The target is a phage portal protein from Bacillus.

Target sequence: MQVYKYDENYIYEFPVVLEDDSPLPDHCTTIPPSDGLYIPKFNTKTKKWVESASEEYIDSLKPLDPEPSETEKLKKVVSDVIYQLMMEGVL

Starting minibinder sequence: SRREELERGLLEEIRAHPEFAGITVESFEEYINENPENAPEAYQFLVELYYLFAKYGSPRERVEARRAMIRLAKIFARFMERQRALQ

In silico complex, binder last:
Amino acid sequence: MQVYKYDENYIYEFPVVLEDDSPLPDHCTTIPPSDGLYIPKFNTKTKKWVESASEEYIDSLKPLDPEPSETEKLKKVVSDVIYQLMMEGVL
Amino acid sequence: SRREELERGLLEEIRAHPEFAGITVESFEEYINENPENAPEAYQFLVELYYLFAKYGSPRERVEARRAMIRLAKIFARFMERQRALQ
Repeated sequence: MQVYKYDENYIYEFPVVLEDDSPLPDHCTTIPPSDGLYIPKFNTKTKKWVESASEEYIDSLKPLDPEPSETEKLKKVVSDVIYQLMMEGVL
Repeated sequence: SRREELERGLLEEIRAHPEFAGITVESFEEYINENPENAPEAYQFLVELYYLFAKYGSPRERVEARRAMIRLAKIFARFMERQRALQ
């Protein structure tokens, strides 16, 4: 059983895998966050994830052309860490 | 600094599980289909890795990391469903 944890402000944190018979923990929902949200916030009354990022915040994140995707930027950071570990003899 | 916390956390996770370090959001589904016995541990590794970006990353990195975790979760949910169908 997969659930989605949110923090004390109802902001999405991460998914959690539970045993099928486990009780639902506090601050968890079985409802996955909607696609396309910048800062997903869970509304416990409506049982829906809503956007909590301001229009100003969203506008500040829009890329200028040309630019690598954010996924490629994350991959670059991970690769740099892997390279550092190789130089240190850990890998 | 936030950047130092991110790098320290990434080092710790990759050092603990170097076998998963090459898996990306884009390759995750192929990896778990080919390595079903490793799927739960690989999934947890990637979720923890991206959560470090969600906590300590730049604003753009945080948004992308949350989206990556949602995508990983959907892939893993389909995988679990398929595994149950196979008994």

Nothing here was measured: every structure and every effect on binding is a computed prediction.

What happens when the starting design, the first template for swaps, receives Pro59Phe and Arg60Tyr? In the binder's fourth helix, Pro59 rests against target Tyr57, while Arg60 hydrogen-bonds to the backbone of target Leu61 and forms a salt bridge with target Glu67. The variant ranks far lower, and no reliable complex is predicted. Two aromatic rings may be hard to fit here, though neither swap can be blamed alone.

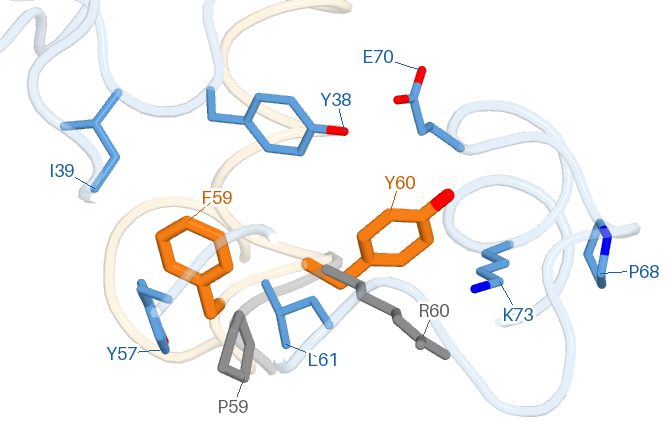
Pro59Phe and Arg60Tyr are shown near target Tyr57, Leu61 and Lys73, with old side chains gray, new ones orange and target residues blue. Throughout, dashed lines are the polar contacts of just the one model drawn; the text follows the consensus of the predictions, so the two can differ.

How does Val47Glu fare, in the binder's third helix, where the valine lies against target Pro15? Predicted affinity decreases sharply, and the binder has no dependable placement. The likely reason is that a carboxylate gives up water to sit on a nonpolar proline ring and receives no hydrogen bond in return.

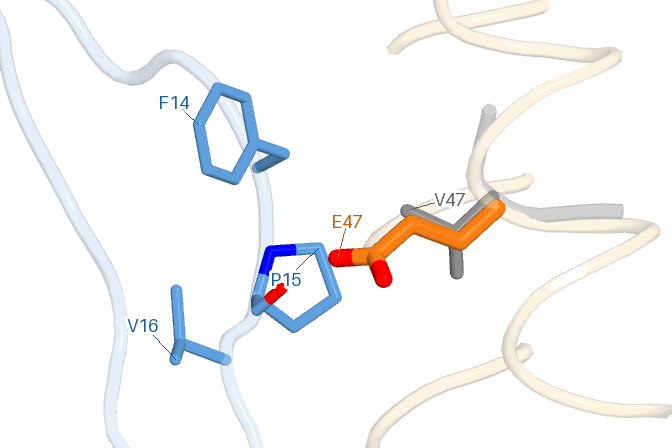
Val47Glu is laid onto the template's pose beside target Phe14, Pro15 and Val16.

Binder Ile70, in the fourth helix, nestles against target Tyr12 and Pro33, so what does Ile70Phe do? The swap is predicted to be severely damaging, leaving the binding arrangement uncertain. Both side chains are hydrophobic, which points to shape: a broad, rigid ring probably cannot occupy the space that suits isoleucine.

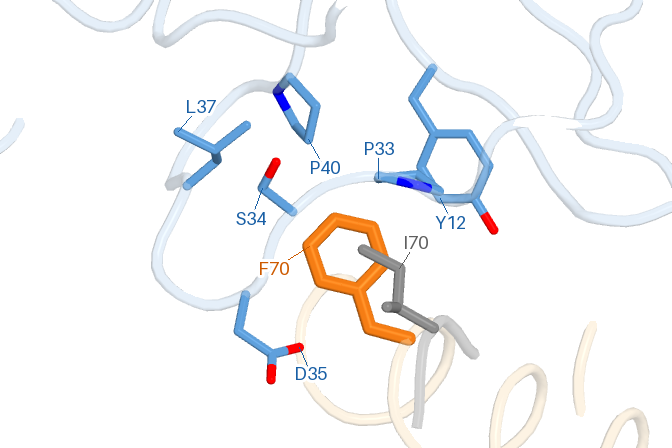
Ile70Phe appears with target Tyr12, Pro33 and Leu37.

What follows from combining Glu26His with Arg66Trp? Glu26, in the binder's second helix, only grazes target Thr71 and Lys75, whereas Arg66, in the fourth, contacts target Tyr12 and hydrogen-bonds to the backbone of target Tyr38. This variant ranks far below the template and yields no trustworthy complex. Tryptophan may be unable to reach that backbone as flexible arginine does, but the two swaps are not tested separately.

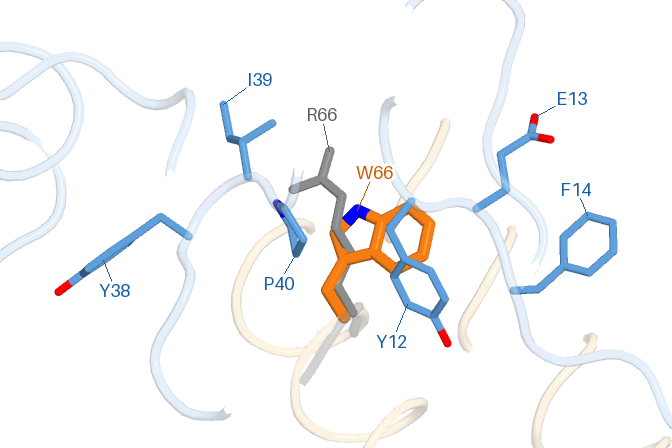
Arg66Trp is overlaid on the template's pose near target Tyr12, Phe14 and Tyr38.

Where does a variant with Tyr51Leu and Arg60Lys rank? Tyr51, in the binder's third helix, hydrogen-bonds to target Glu13 and leans on target Phe14, and binder Arg60 engages target Leu61 and Glu67. It ranks much lower, with no clear position on the target. Leucine lacks the ring and hydroxyl, and lysine keeps the charge with fewer hydrogen-bond donors, so either loss could matter.

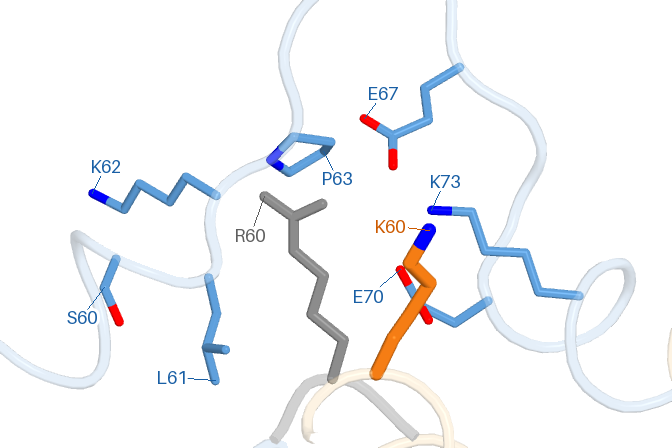
Arg60Lys is placed on the template's pose among target Leu61, Glu67 and Lys73.

What is the effect of Arg60Phe together with Ala73Ser? Besides its contacts with target Leu61 and Glu67, binder Arg60 lies close to the like charge of target Lys73. Further along the fourth helix, binder Ala73 touches target Tyr4 and Pro15, and its backbone hydrogen-bonds to target Gln2. Predicted affinity increases greatly, and this variant becomes the template.

Phe60 lies against target Glu70 and Lys73, and Ser73 keeps the contacts with target Gln2 and Pro15. Binder Arg67 and Met69 also gain contacts with target Tyr38 and Tyr12, respectively. Relief of charge repulsion or better seating of the helix could contribute, but the credit belongs to the pair.

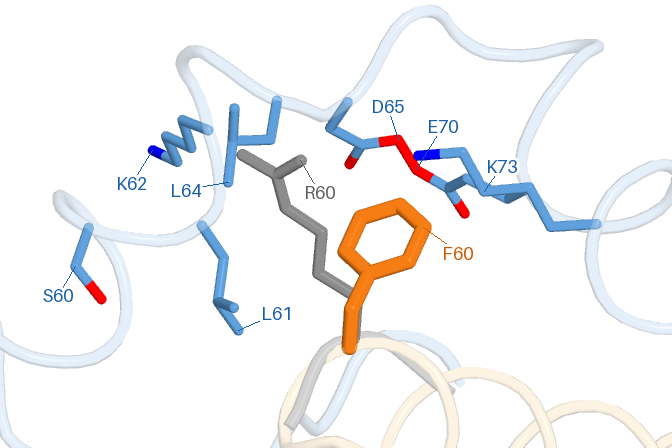
Arg60Phe is shown with target Leu61, Glu70 and Lys73.

How does this template respond to Arg15Lys and Met69Trp? Arg15, in the binder's first helix, touches target Val90, and Met69, in the fourth, fits against target Tyr12, Phe14 and Pro15. The modelled interface deteriorates badly, to the point that no placement is convincing. A bulky indole plausibly overfills a site to which methionine can mould itself, although the lysine may share the blame.

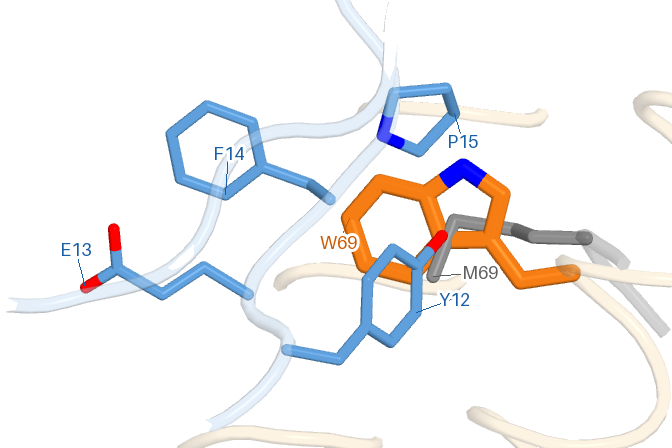
Met69Trp appears beside target Tyr12, Phe14 and Pro15.

What comes of Pro40Leu, at a position in the binder's third helix with no consistent target contact? The swap is predicted to be advantageous and joins the template. Leu40 reaches target Val17, probably extending the hydrophobic contact that binder Tyr43 and Phe76 make there. Removing a proline may also steady the helix.

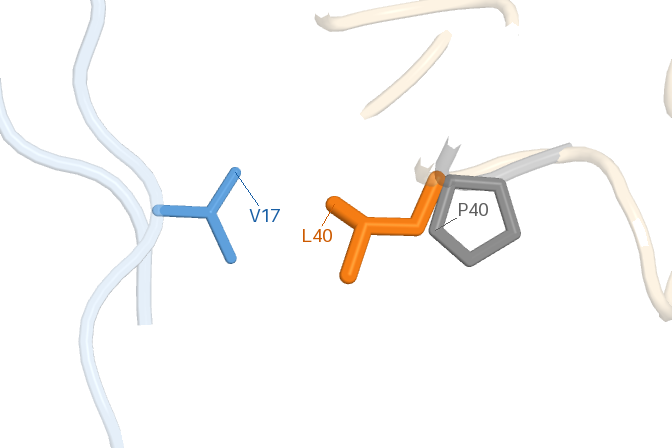
Pro40Leu is shown next to target Val17.

What if Leu49Ile is paired with Phe60Arg, which restores the starting arginine? Leu49, in the binder's third helix, makes no lasting contact with the target, and Phe60 now rests on target Leu61 and Lys73. The variant ranks higher, and both swaps are carried forward.

Arg60 regains its hydrogen bond to the backbone of target Leu61, Ile49 stays off the interface, and the first helix loses some contact with target Val81 and Leu85. The restored bond may help, or isoleucine may adjust the binder's own packing. Either way, the earlier gain does not seem to require phenylalanine.

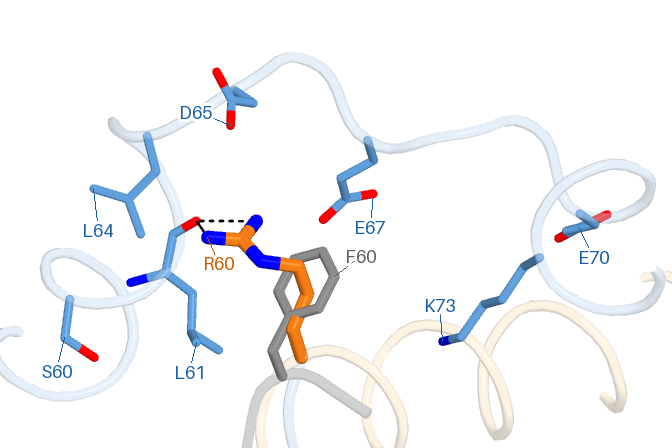
Phe60Arg is drawn with target Leu61, Glu67 and Lys73.

How do Tyr50Arg and Glu64Ser affect the prediction? Tyr50, in the binder's third helix, just brushes target Leu74, and Glu64, in the fourth, lies against target Lys73. The pair is predicted to be tolerated, ranking about level with the template, which is retained. Arg50 contacts target Leu74 and forms a salt bridge with target Glu70, which Ser64 only skims. Binder Arg71 loses its own bridge to that glutamate, so one ion pair may simply replace another.

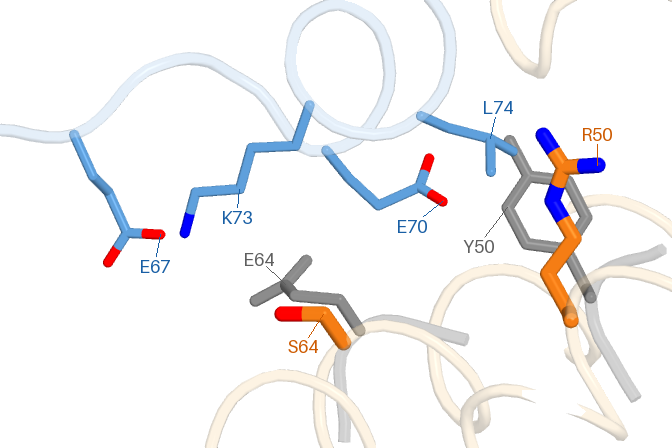
Tyr50Arg and Glu64Ser appear with target Glu70, Lys73 and Leu74.

Binder Ser73 touches target Pro15 and bonds through its backbone to target Gln2, so what does Ser73Glu bring? Predicted affinity decreases steeply. Glu73 keeps those contacts, touches target Tyr4 and hydrogen-bonds to target Tyr12, but binder Arg67, Ile70 and Arg71 lose their interactions with target Leu37, Tyr12 and Glu70, respectively. In this template, the longer side chain seems to gain its contacts at the expense of the rest of the helix.

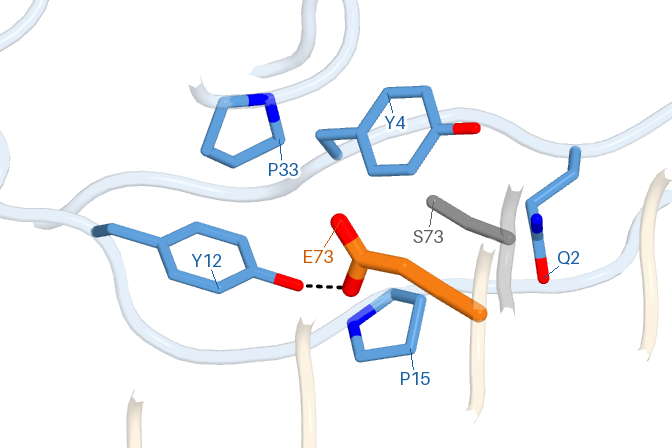
Ser73Glu is shown among target Gln2, Tyr4, Tyr12 and Pro15.

What happens when Ser73Glu comes with Arg71Asn? Both sit in the binder's fourth helix, the serine by target Gln2 and Pro15 and the arginine in a salt bridge with target Glu70. The variant ranks far lower than the template. The binder shifts, Glu73 hydrogen-bonds to target Gln2 and Tyr4, and Asn71 has no persistent partner. The new bonds apparently cannot make up for the lost salt bridge and other contacts.

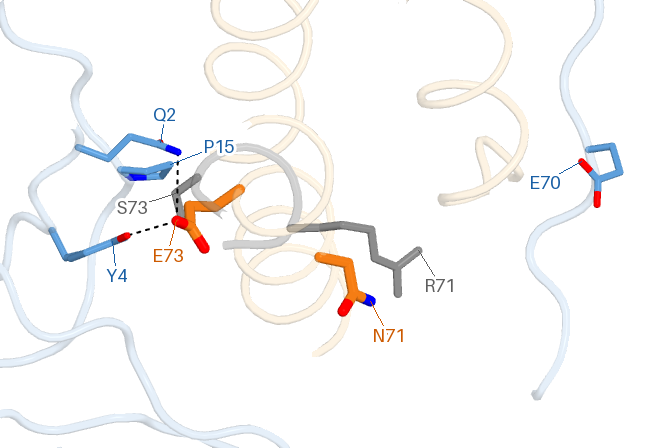
Arg71Asn and Ser73Glu are drawn with target Gln2, Tyr4, Pro15 and Glu70.

How does Glu7Asp fare in the binder's first helix, where the glutamate lies against target Val81? Predicted affinity is essentially unchanged, and the swap is not kept. The shorter Asp7 loses that contact, while binder Ile14 picks up target Val81 and Leu85 and some fourth-helix contacts lapse. The gains and losses may roughly cancel.

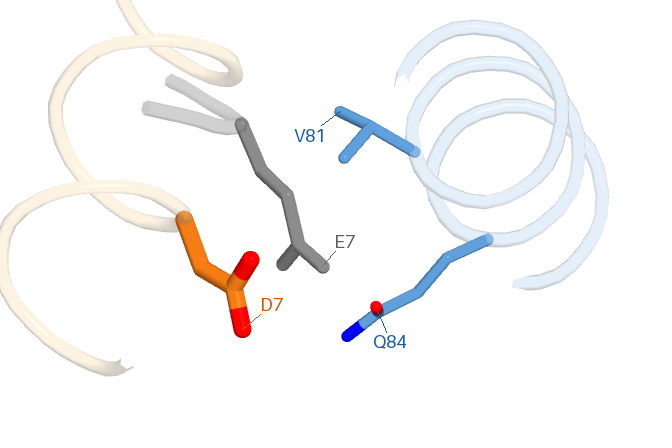
Glu7Asp appears near target Val81 and Gln84.

What do Glu26Lys and Val47Leu do together, given that binder Glu26 now contacts target Thr71 and binder Val47 sits on target Pro15? The modelled interface deteriorates. Lys26 loses touch with the target, and although Leu47 still meets Pro15, the binder shifts and its Tyr43 leaves that proline. The larger leucine may nudge the third helix, but the charge reversal could also be responsible.

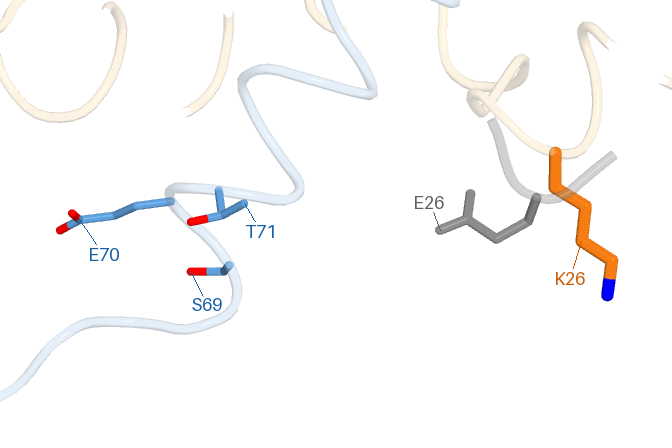
Glu26Lys is shown beside target Ser69, Glu70 and Thr71.

Where does Arg60Leu plus Ser73Glu rank? In the template, Arg60 hydrogen-bonds to the backbone of target Leu61, and Ser73 meets target Gln2 and Pro15. The variant ranks about the same and is not adopted. Leu60 rests on target Leu61 and Glu70, while Glu73 again hydrogen-bonds to target Tyr12, this time without the losses at binder Arg67, Ile70 and Arg71. Since Ser73Glu alone ranks far lower, leucine appears to compensate, perhaps by letting the helix settle differently.

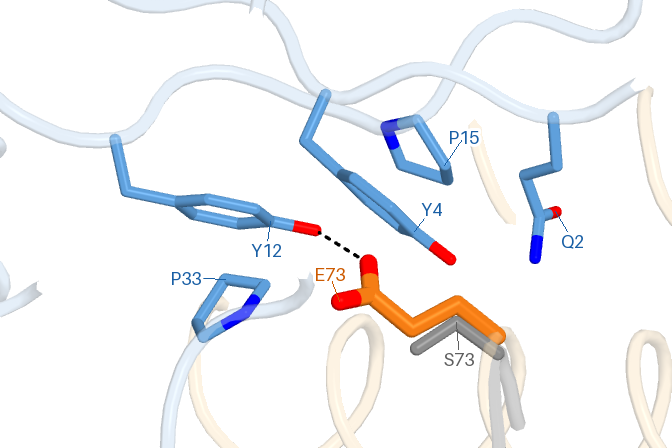
Ser73Glu is drawn in this variant with target Gln2, Tyr4, Tyr12 and Pro15.

What is predicted for Met69Leu with Arg71Lys? Binder Met69 lies against target Phe14 and Pro15, and binder Arg71 pairs with target Glu70. The combination is predicted to be damaging. Leu69 makes only glancing contacts, Lys71 does not sustain the salt bridge, and binder Arg67 loses its hydrogen bond to target Leu37. Each swap preserves chemical class but shortens the side chain, suggesting that reach matters at one or both positions.

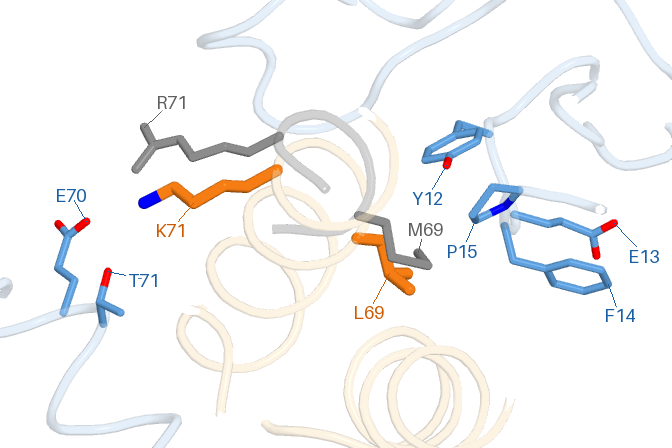
Met69Leu and Arg71Lys appear with target Phe14, Pro15 and Glu70.

What results from Glu61Val, at a position in the binder's fourth helix that has no regular target contact in the template? Predicted affinity decreases. Val61 scarcely reaches target Leu74, and despite gains along the first helix, binder Glu64 and Arg71 lose target Lys73 and Glu70, respectively. The local contacts do not explain this well, though valine's weak preference for helices may play a part.

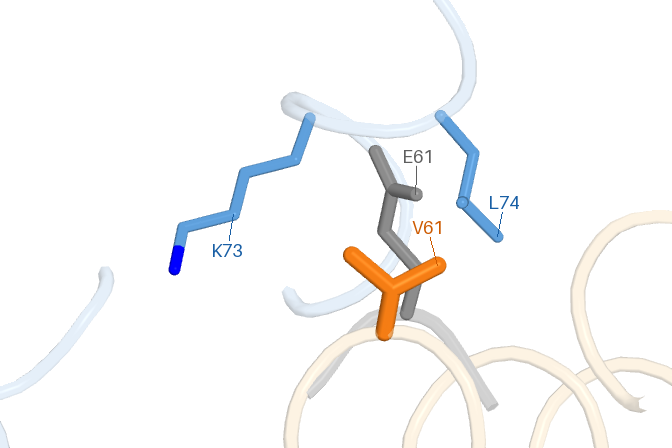
Glu61Val is shown near target Lys73 and Leu74.

The best design overall carries Pro40Leu, Leu49Ile and Ala73Ser, with arginine back at position 60. It ranks far higher than the start, and its interface is predicted with confidence.

Final sequence: SRREELERGLLEEIRAHPEFAGITVESFEEYINENPENALEAYQFLVEIYYLFAKYGSPRERVEARRAMIRLSKIFARFMERQRALQ

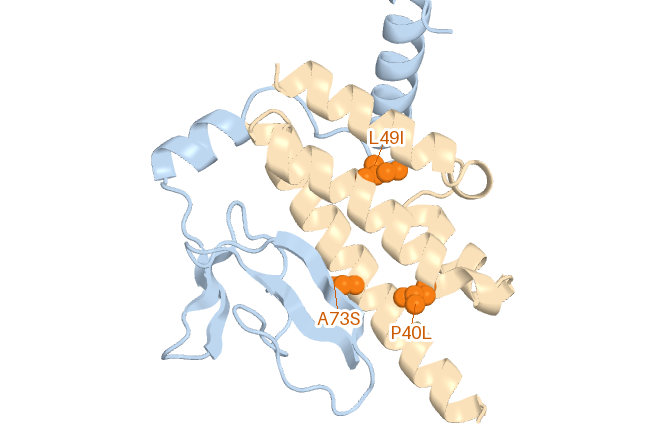
The final complex has the target in pale blue and the binder in pale orange, with orange spheres for the side chains that differ from the start.

The predictions favor a binder that covers target Tyr12, Phe14, Pro15, Val17 and Pro33 with closely fitted nonpolar side chains: leucine at binder position 40, compact valine at 47, flexible methionine at 69 and isoleucine at 70, alongside aromatic Tyr43, Tyr51 and Phe76. Small serine suits position 73. Around this patch they favor long, basic side chains, with binder Arg60, Arg66 and Arg67 bonding to the target's backbone, and binder Arg71, Lys74 and Arg84 pairing with target Glu70, Asp35 and Asp20. The first helix adds nonpolar contact with target Val81 and Leu85.

Binder positions 7, 50 and 64 appear more forgiving, and position 60 accepts phenylalanine or leucine in some combinations. The predictions argue against glutamate at 47, phenylalanine at 70, valine at 61, and glutamate at 73 unless Leu60 accompanies it. On the weaker evidence of paired swaps, they also disfavor tryptophan at 66 or 69, aromatic rings at both 59 and 60, and shorter side chains at 51, 69 or 71.